Designing a helical minibinder for an acidic and hydrophobic surface

How does a small protein hold on to a surface where carboxylates sit beside greasy side chains? Hydrophobic groups gain from being covered, but an acid that loses its water needs a polar partner in return. That is the problem posed by our target, a polymerase beta nucleotidyltransferase domain-containing protein from Vulcanisaeta. All structures and binding outcomes here are predicted by computer, and none is an experimental measurement.

The target sequence is: MAFNEGYVYHSMSREERESLISRIRGILREYGVSLGIVFGSFVDLDEFRDIDIAVYGRGIDLNRVLSLGARLEEVLGIPVDVVSLMDVDPEFRLSILERGIVILEDVDGLYEALVSEALDELYLVRHEEDLVQ

The starting minibinder, 93 residues long, is: GLEAEMKKLQEELKVLEKYHSQQVAVLEAKKKADEEDNAALDLAVGEEEAEFVKEKKKLELKKLRMEVFMLHKPVLRVAKKIYVVNKKMEALQ

Modelled complex:
């Protein structure tokens, strides 16, 4: 276990990561999350300090996002940061969708729909600017 | 106690929200500037050179988005701590 100015770095085997993901998925489902995506250092690096999770679902407001993060952190013993996909910029949202690992998708085609919706947001803005010229 | 902890966390949140908001403004200004530059770029330089410049701008935006996210994480973390302290205070009533 490594310390870096008050942070603990974690290194986990593939089996340990899969077990962790399974536990996360269960709690996300309990909270009514329809799409859950793990991203950031947990996905990209061999060691990580925290777990970044993006979520989407009806009724997922800031209070539920904070409650979910607190619950996950309590259960896992690892810092967990939860963000709502609807609360991030469409370009960053696409980055999460493309680079992250989908760990929960309760509605078939939801992932593709959200990608399409984010692309439409970006296209509509650029199309409107072209028309004004 | 819990009240002192809450006050400390609330003060910390205000500072973090300010830094995050400032970086969001930097990102939005860069996005707008790039859209304006890109709209004129093909007319000013050749197609191949324009694509190189546009690709470089996309990389710069990616770095800024990461910086915004990195400032957003501590905001959410402190907000989560405030949520927890609130629940503890409610349980003591």
């Amino acid at each position: 276990m490594a310390f870096n100015e008050g942070y603990v770095y974690h290194s986990m085997s593939r089996e340990e990561r899969e077990s962790l993901i399974s536990r996360i998925r269960g709690i996300l489902r309990e909270y009514g999350v329809s799409l859950g995506i793990v991203f950031g250092s947990f996905v990209d690096l061999d060691e990580f300090r925290d777990i970044d999770i993006a979520v989407y679902g009806r009724g997922i407001d800031l209070n539920r996002v904070l409650s979910l993060g607190a619950r996950l952190e309590e259960v896992l013993g690892i810092p967990v940061d939860v963000v709502s996909l609807m609360d991030v910029d469409p370009e960053f949202r696409l980055s999460i969708l493309e680079r992250g690992i989908v760990i929960l998708e309760d509605v078939d085609g939801l992932y593709e729909a959200l990608v399409s919706e984010a692309l439409d947001e970006l296209y509509l803005v650029r199309h409107e600017e072209d028309l004004v010229q | 106690g819990l009240e002192a902890e809450m006050k400390k966390l609330q003060e910390e949140l205000k500072v973090l929200e300010k830094y995050h908001s400032q970086q969001v403004a930097v990102l939005e200004a860069k996005k707008k500037a790039d859209e304006e530059d890109n709209a004129a770029l093909d007319l000013a330089v050749g197609e191949e050179e324009a694509e190189f410049v546009k690709e470089k701008k996309k990389l710069e935006l990616k770095k800024l988005r990461m910086e915004v996210f990195m400032l957003h994480k501590p905001v959410l973390r402190v907000a989560k701590k405030i949520y927890v302290v609130n629940k503890k205070m409610e349980a003591l009533q």

The binder's second helix makes most of the contacts, with help from the first. Each trial changes the best design so far, which we call the template. Swaps are always in the binder, and target residues are identified as such.

We begin with K31Y, A39P and R65G. K31 forms a salt bridge with target D89, R65 forms one with target E91, and A39 has no steady contact. The trio is predicted to be damaging, and the model cannot place the variant reliably. Losing those bridges could explain it, as could putting proline and glycine into helices.

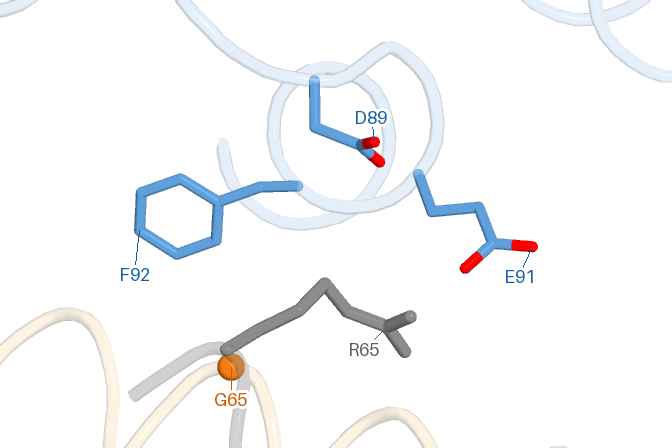
R65G overlaid on the earlier pose near target D89, E91 and F92, with the old side chain gray, the new one orange and target residues blue. These views use one predicted model apiece and draw its polar contacts as dashes; the description keeps to bonds found in a majority of the models.

Trial 2 combines D34Y, R65S and R77F. D34 has no lasting partner, R65 pairs with target E91, and R77 with target D50 and D81. The modelled interface improves greatly, and this becomes the template. S65 hydrogen-bonds to the backbone of target F92, F77 only grazes target D81, and Y34 finds no steady contact. Binder L27 now rests against target D89. A small serine may allow a closer approach, though this trial cannot apportion the credit.

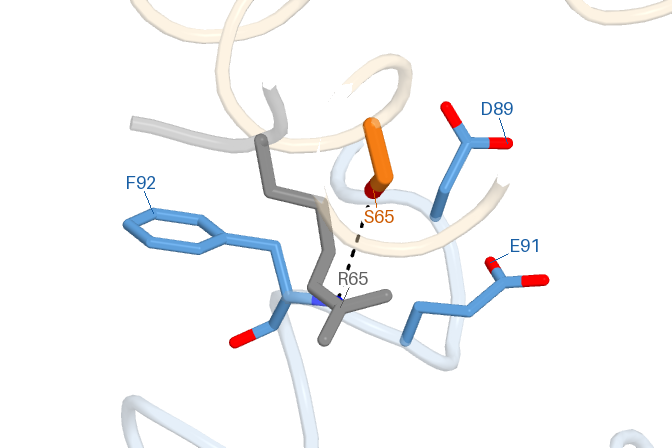
R65S beside target D89, E91 and F92.

Next is V68Y, at a valine that just brushes target D89. It is predicted to be very harmful, leaving no dependable binding arrangement. Perhaps the ring needs more room than this position offers.

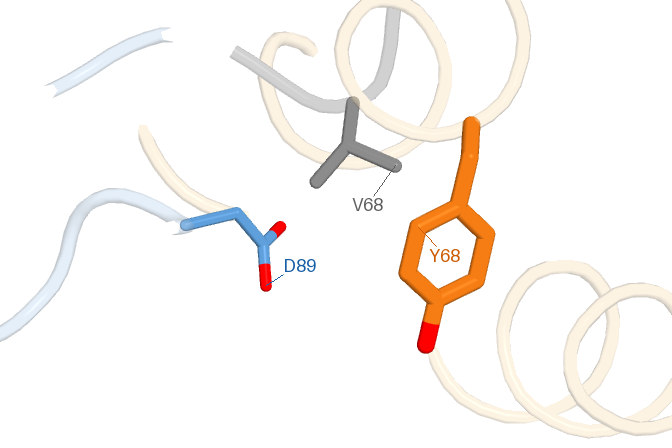
V68Y overlaid on the earlier pose, near target D89.

F69H changes a ring that lies against target F39 and F92. The modelled interface deteriorates sharply. Histidine keeps target F92 but loses F39, and the binder shifts: Y34 reaches target D89 and P90, and S65 bonds to D89, while L27, E28 and K31 move away from that aspartate. A smaller, more polar ring probably suits this aromatic patch poorly.

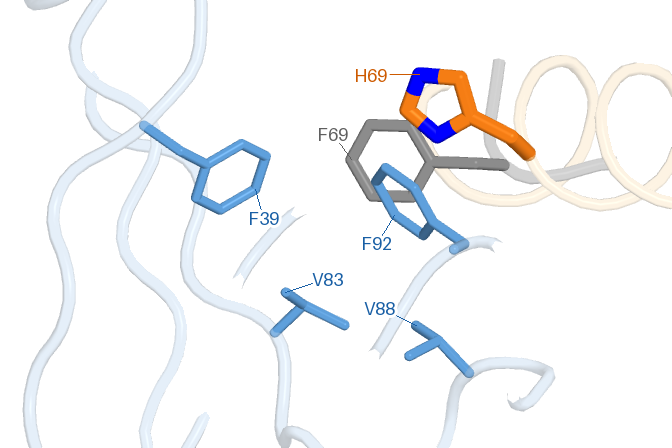
F69H among target F39, V83, V88 and F92.

With S65K, lysine replaces the serine bonded to the backbone of target F92. The swap is predicted to be severely damaging, and the binder's placement becomes uncertain. Acids are nearby, but a long side chain likely cannot reproduce serine's close backbone contact.

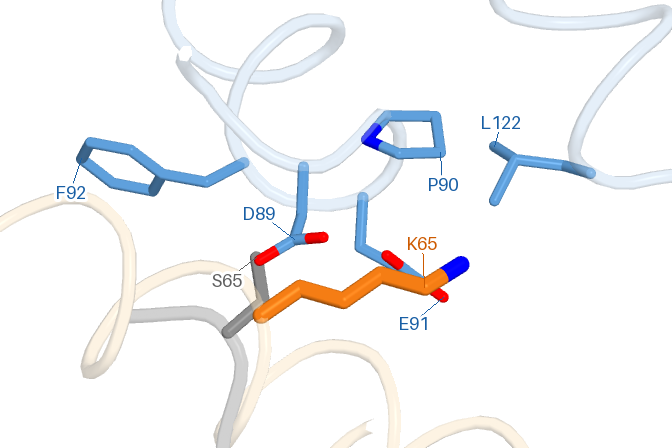
S65K overlaid on the earlier pose, near target D89, E91 and F92.

Trial 6 brings together E28A, K31H and F77A. E28 lies near the like charge of target D89, K31 pairs with that aspartate, and F77 skims target D81. The set is predicted to be highly harmful, with no trustworthy complex. Any relief of repulsion may be outweighed by losing the lysine's bridge, but the effects cannot be separated.

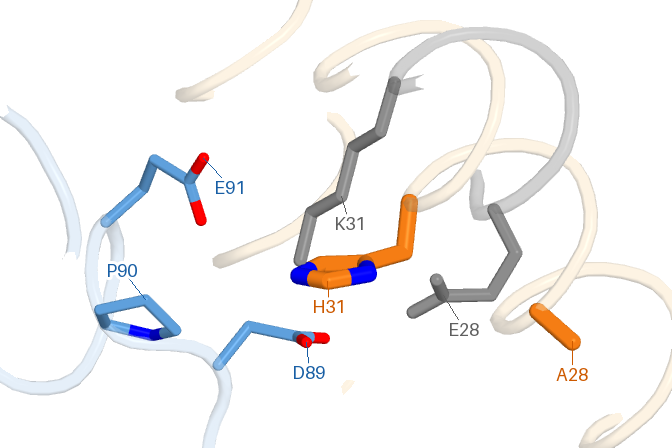
K31H and E28A overlaid on the earlier pose, near target D89, P90 and E91.

K54L alters a lysine with no steady target contact. The modelled interface deteriorates badly, to the point that no reliable pose emerges. The contacts do not explain this.

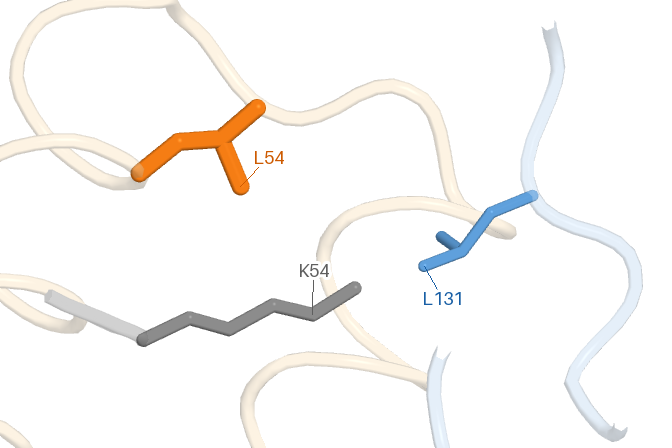
K54L overlaid on the earlier pose, with target L131.

H72L also starts from a residue without a steady partner. This swap is predicted to be advantageous, and it joins the template. Leucine lightly touches target V83 and D87, while binder S65 gains a hydrogen bond to target D89 and F69 reaches target V88. Since its own contacts are faint, leucine may act by helping its neighbours settle.

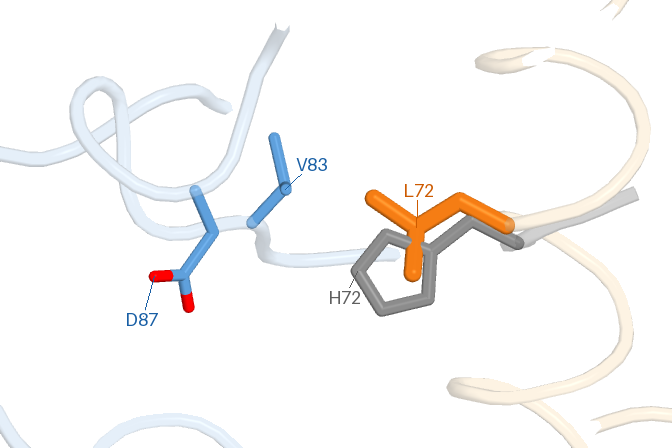
H72L beside target V83 and D87.

Trial 9 tries V68Y on the updated template, where the valine has no steady contact. It is predicted to be strongly damaging, and again the binder cannot be placed with confidence. With so little target contact involved, the trouble may lie in the binder's own packing.

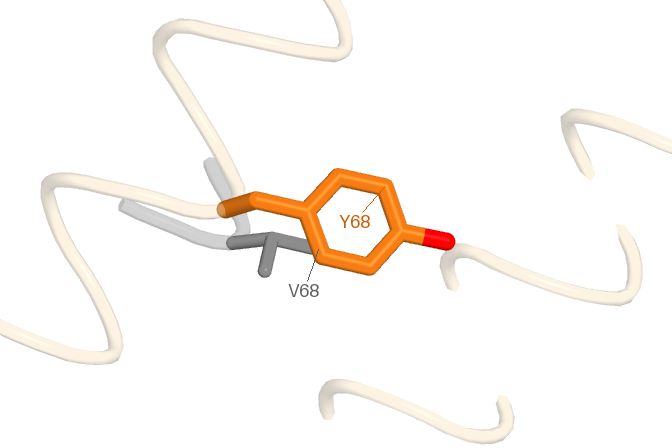
V68Y, with no target residue close enough to be drawn.

Now consider K31Y, A79L and V84Y. K31 bridges to target D89, A79 sits against target L66, and V84 grazes target A70. Together they are predicted to be very harmful, and the model offers no convincing complex. The lost charge pair and the added bulk are both plausible causes.

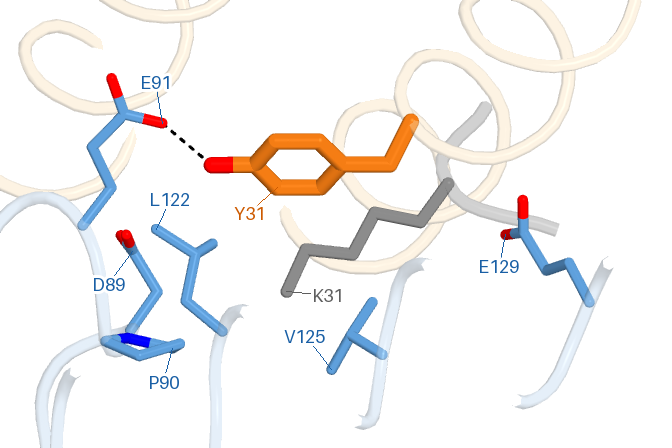
K31Y near target D89, P90, E91 and E129.

L61T replaces a leucine at the fringe of target E91. The modelled interface deteriorates markedly. Threonine makes fuller contact with E91, and binder K73 settles against target D81, but S65 loses its hold on target E91 and the F92 backbone, and L27 leaves target D89. Threonine is less comfortable in a helix and may disturb the turn that positions the serine.

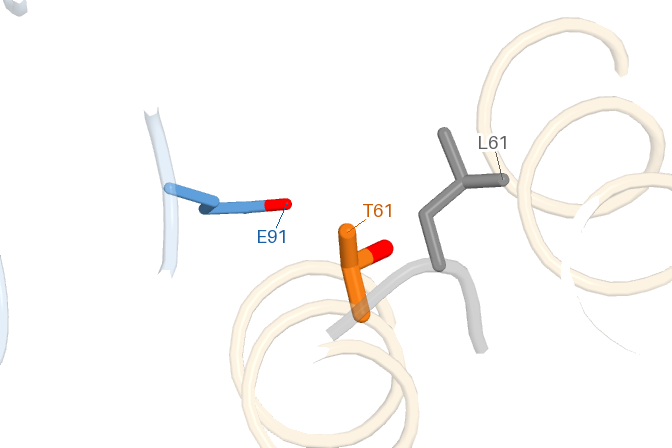
L61T beside target E91.

Trial 12 makes K58I, F69Y and L76W. K58 leans on target Y123, F69 on target F39, V88 and F92, and L76 on target V83. The combination is predicted to be highly damaging, and no credible pose remains. An added hydroxyl or a bulky indole could crowd the hydrophobic patch, though neither is tested alone.

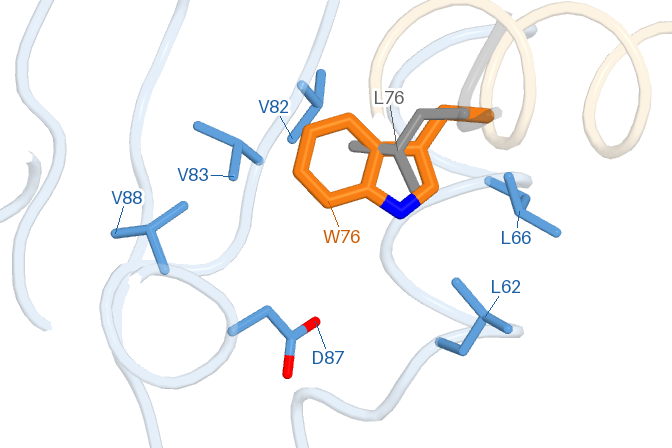
L76W among target L62, L66, V82, V83, D87 and V88.

In M66F, the outgoing methionine lies against target F92. The change is predicted to be harmful. Phenylalanine touches the same residue, so the contacts give no clear reason; a flexible chain may simply fit better than a rigid ring.

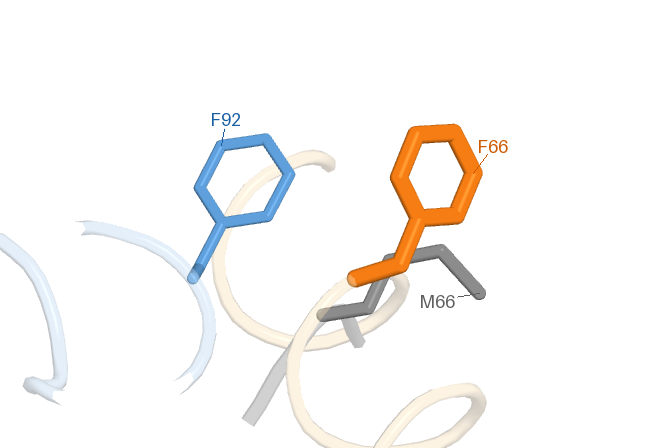
M66F beside target F92.

Then come K56S, S65R and L76I. K56 has no steady partner, S65 touches target E91 and bonds to target D89 and the F92 backbone, and L76 covers target V83. The modelled interface deteriorates severely, leaving the binding geometry in doubt. Losing serine's hydrogen bonds is a likely contributor, although the other swaps may matter too.

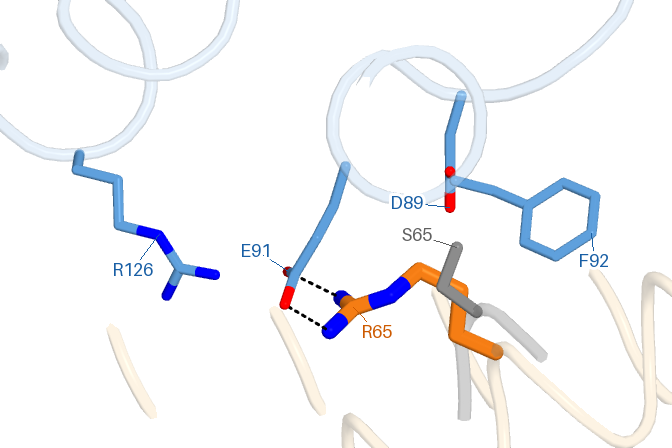
S65R near target D89, E91, F92 and R126.

K62G removes a side chain that rests on target E91. This is predicted to be very damaging. Glycine makes no steady contact, and binder S65 again loses target E91 and the F92 backbone. As with L61T, a poorer helix former in the preceding turn seems to unseat the serine.

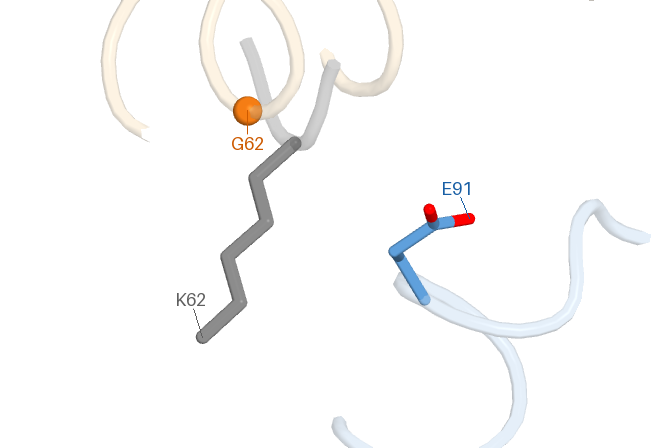
K62G beside target E91.

Trial 16 joins E35D, F77D and V84A. E35 has no steady contact in this template, while F77 and V84 lightly touch target D81 and A70, respectively. The group is predicted to be strongly harmful, and the model finds no secure placement. An aspartate facing target D81 would be expected to repel it, but that swap is not isolated.

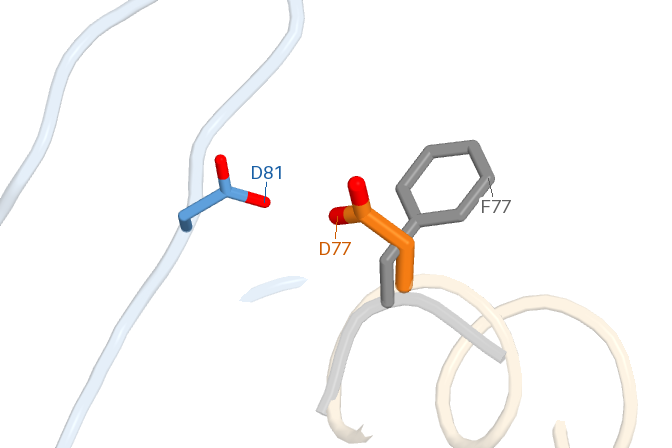
F77D overlaid on the earlier pose, near target D81.

A79M lengthens the small side chain that meets target L66. The modelled interface deteriorates. Methionine keeps L66 and also reaches target L62, so more contact does not guarantee a better design. The extra length may keep the helix from lying close.

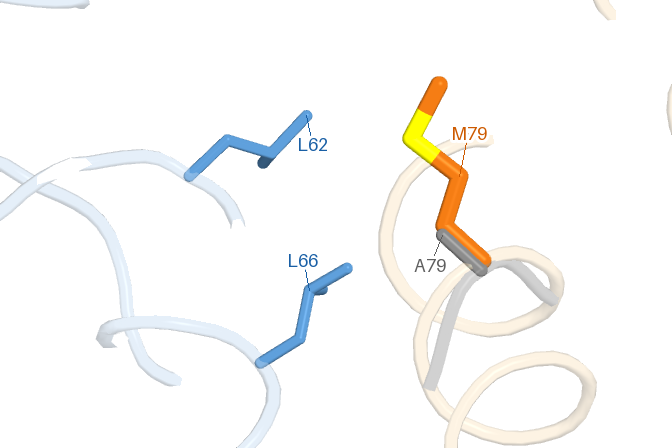
A79M beside target L62 and L66.

Trial 18 makes S65R alone, at the serine that engages target D89, E91 and the F92 backbone. Restoring the original arginine is predicted to be highly damaging, and no reliable pose results. Together with the lysine variant, this suggests that the site prefers a short hydrogen-bonding group to a long cation, and that R65S contributed to the gain in trial 2.

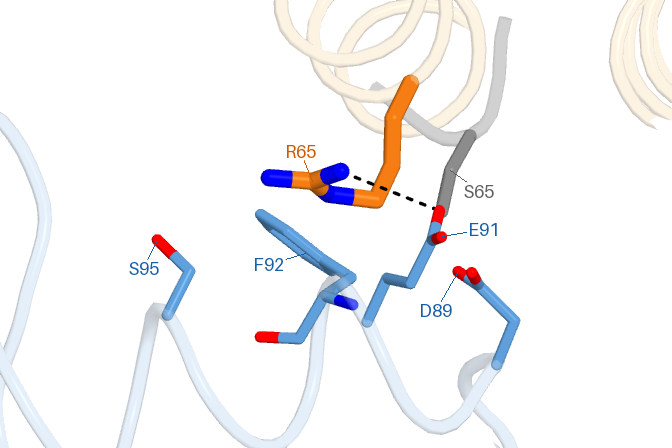
S65R near target D89, E91, F92 and S95.

F77R returns the starting residue to a position where phenylalanine only skims target D81. It is predicted to be helpful, and we keep it. Arginine recovers its salt bridges with target D50 and D81, a natural match for these acids. Trial 2 may therefore have gained in spite of R77F.

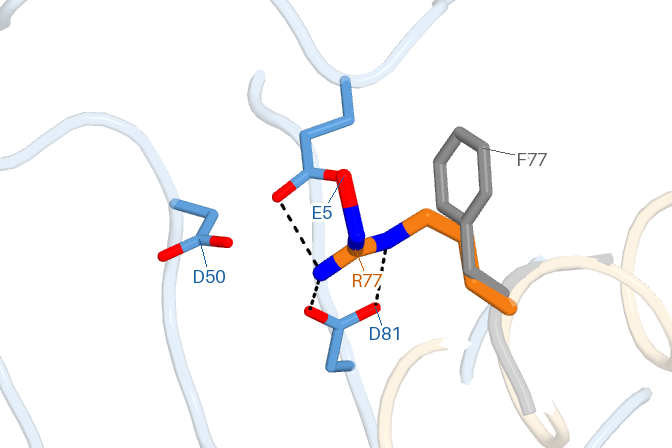
F77R near target E5, D50 and D81.

That variant is the best overall. It carries D34Y, R65S and H72L, has a confidently modelled interface, and is predicted to be a large improvement on the start. The contribution of Y34 remains unknown.

The final sequence is: GLEAEMKKLQEELKVLEKYHSQQVAVLEAKKKAYEEDNAALDLAVGEEEAEFVKEKKKLELKKLSMEVFMLLKPVLRVAKKIYVVNKKMEALQ

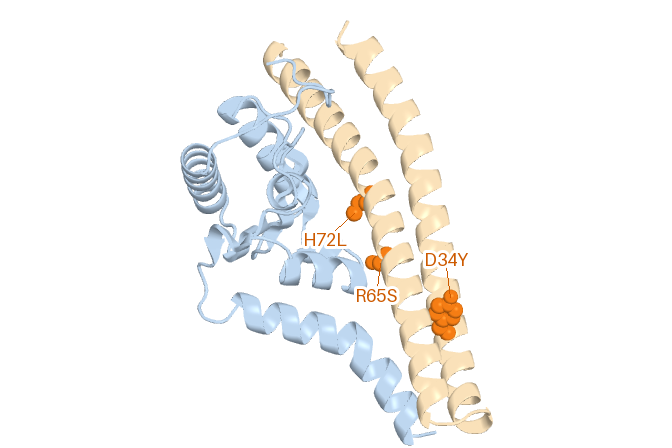
The whole final complex, with the target pale blue, the binder pale orange and the side chains that differ from the start as orange spheres.

So what does this target want? The predictions favor positive charge facing its acidic cluster: binder K73 against target D50, D52 and D81, and binder R77 against D50 and D81. Binder K31 pairs with target D89, K80 pairs with target E73 and D81, and Y83 hydrogen-bonds to target S67, although of these charged and polar positions only 77 is tested alone.

On the hydrophobic patch, the predictions favor binder F69 against target F39, V83 and F92, supported by M66, L72 and L76, with a small alanine at binder position 79 facing target L66. Binder position 65 calls for a small polar side chain, serine, that can bond to target D89 and the F92 backbone, with L61 and K62 preserved in the turn before it.

The changes to avoid, by these predictions, are long cations at binder position 65, histidine at 69, aromatic rings at 66 or 68, extra bulk at 79, helix-weakening residues at 61 and 62, and leucine at 54. A nearby acid does not always call for a positive charge, because the side chain must also fit the space.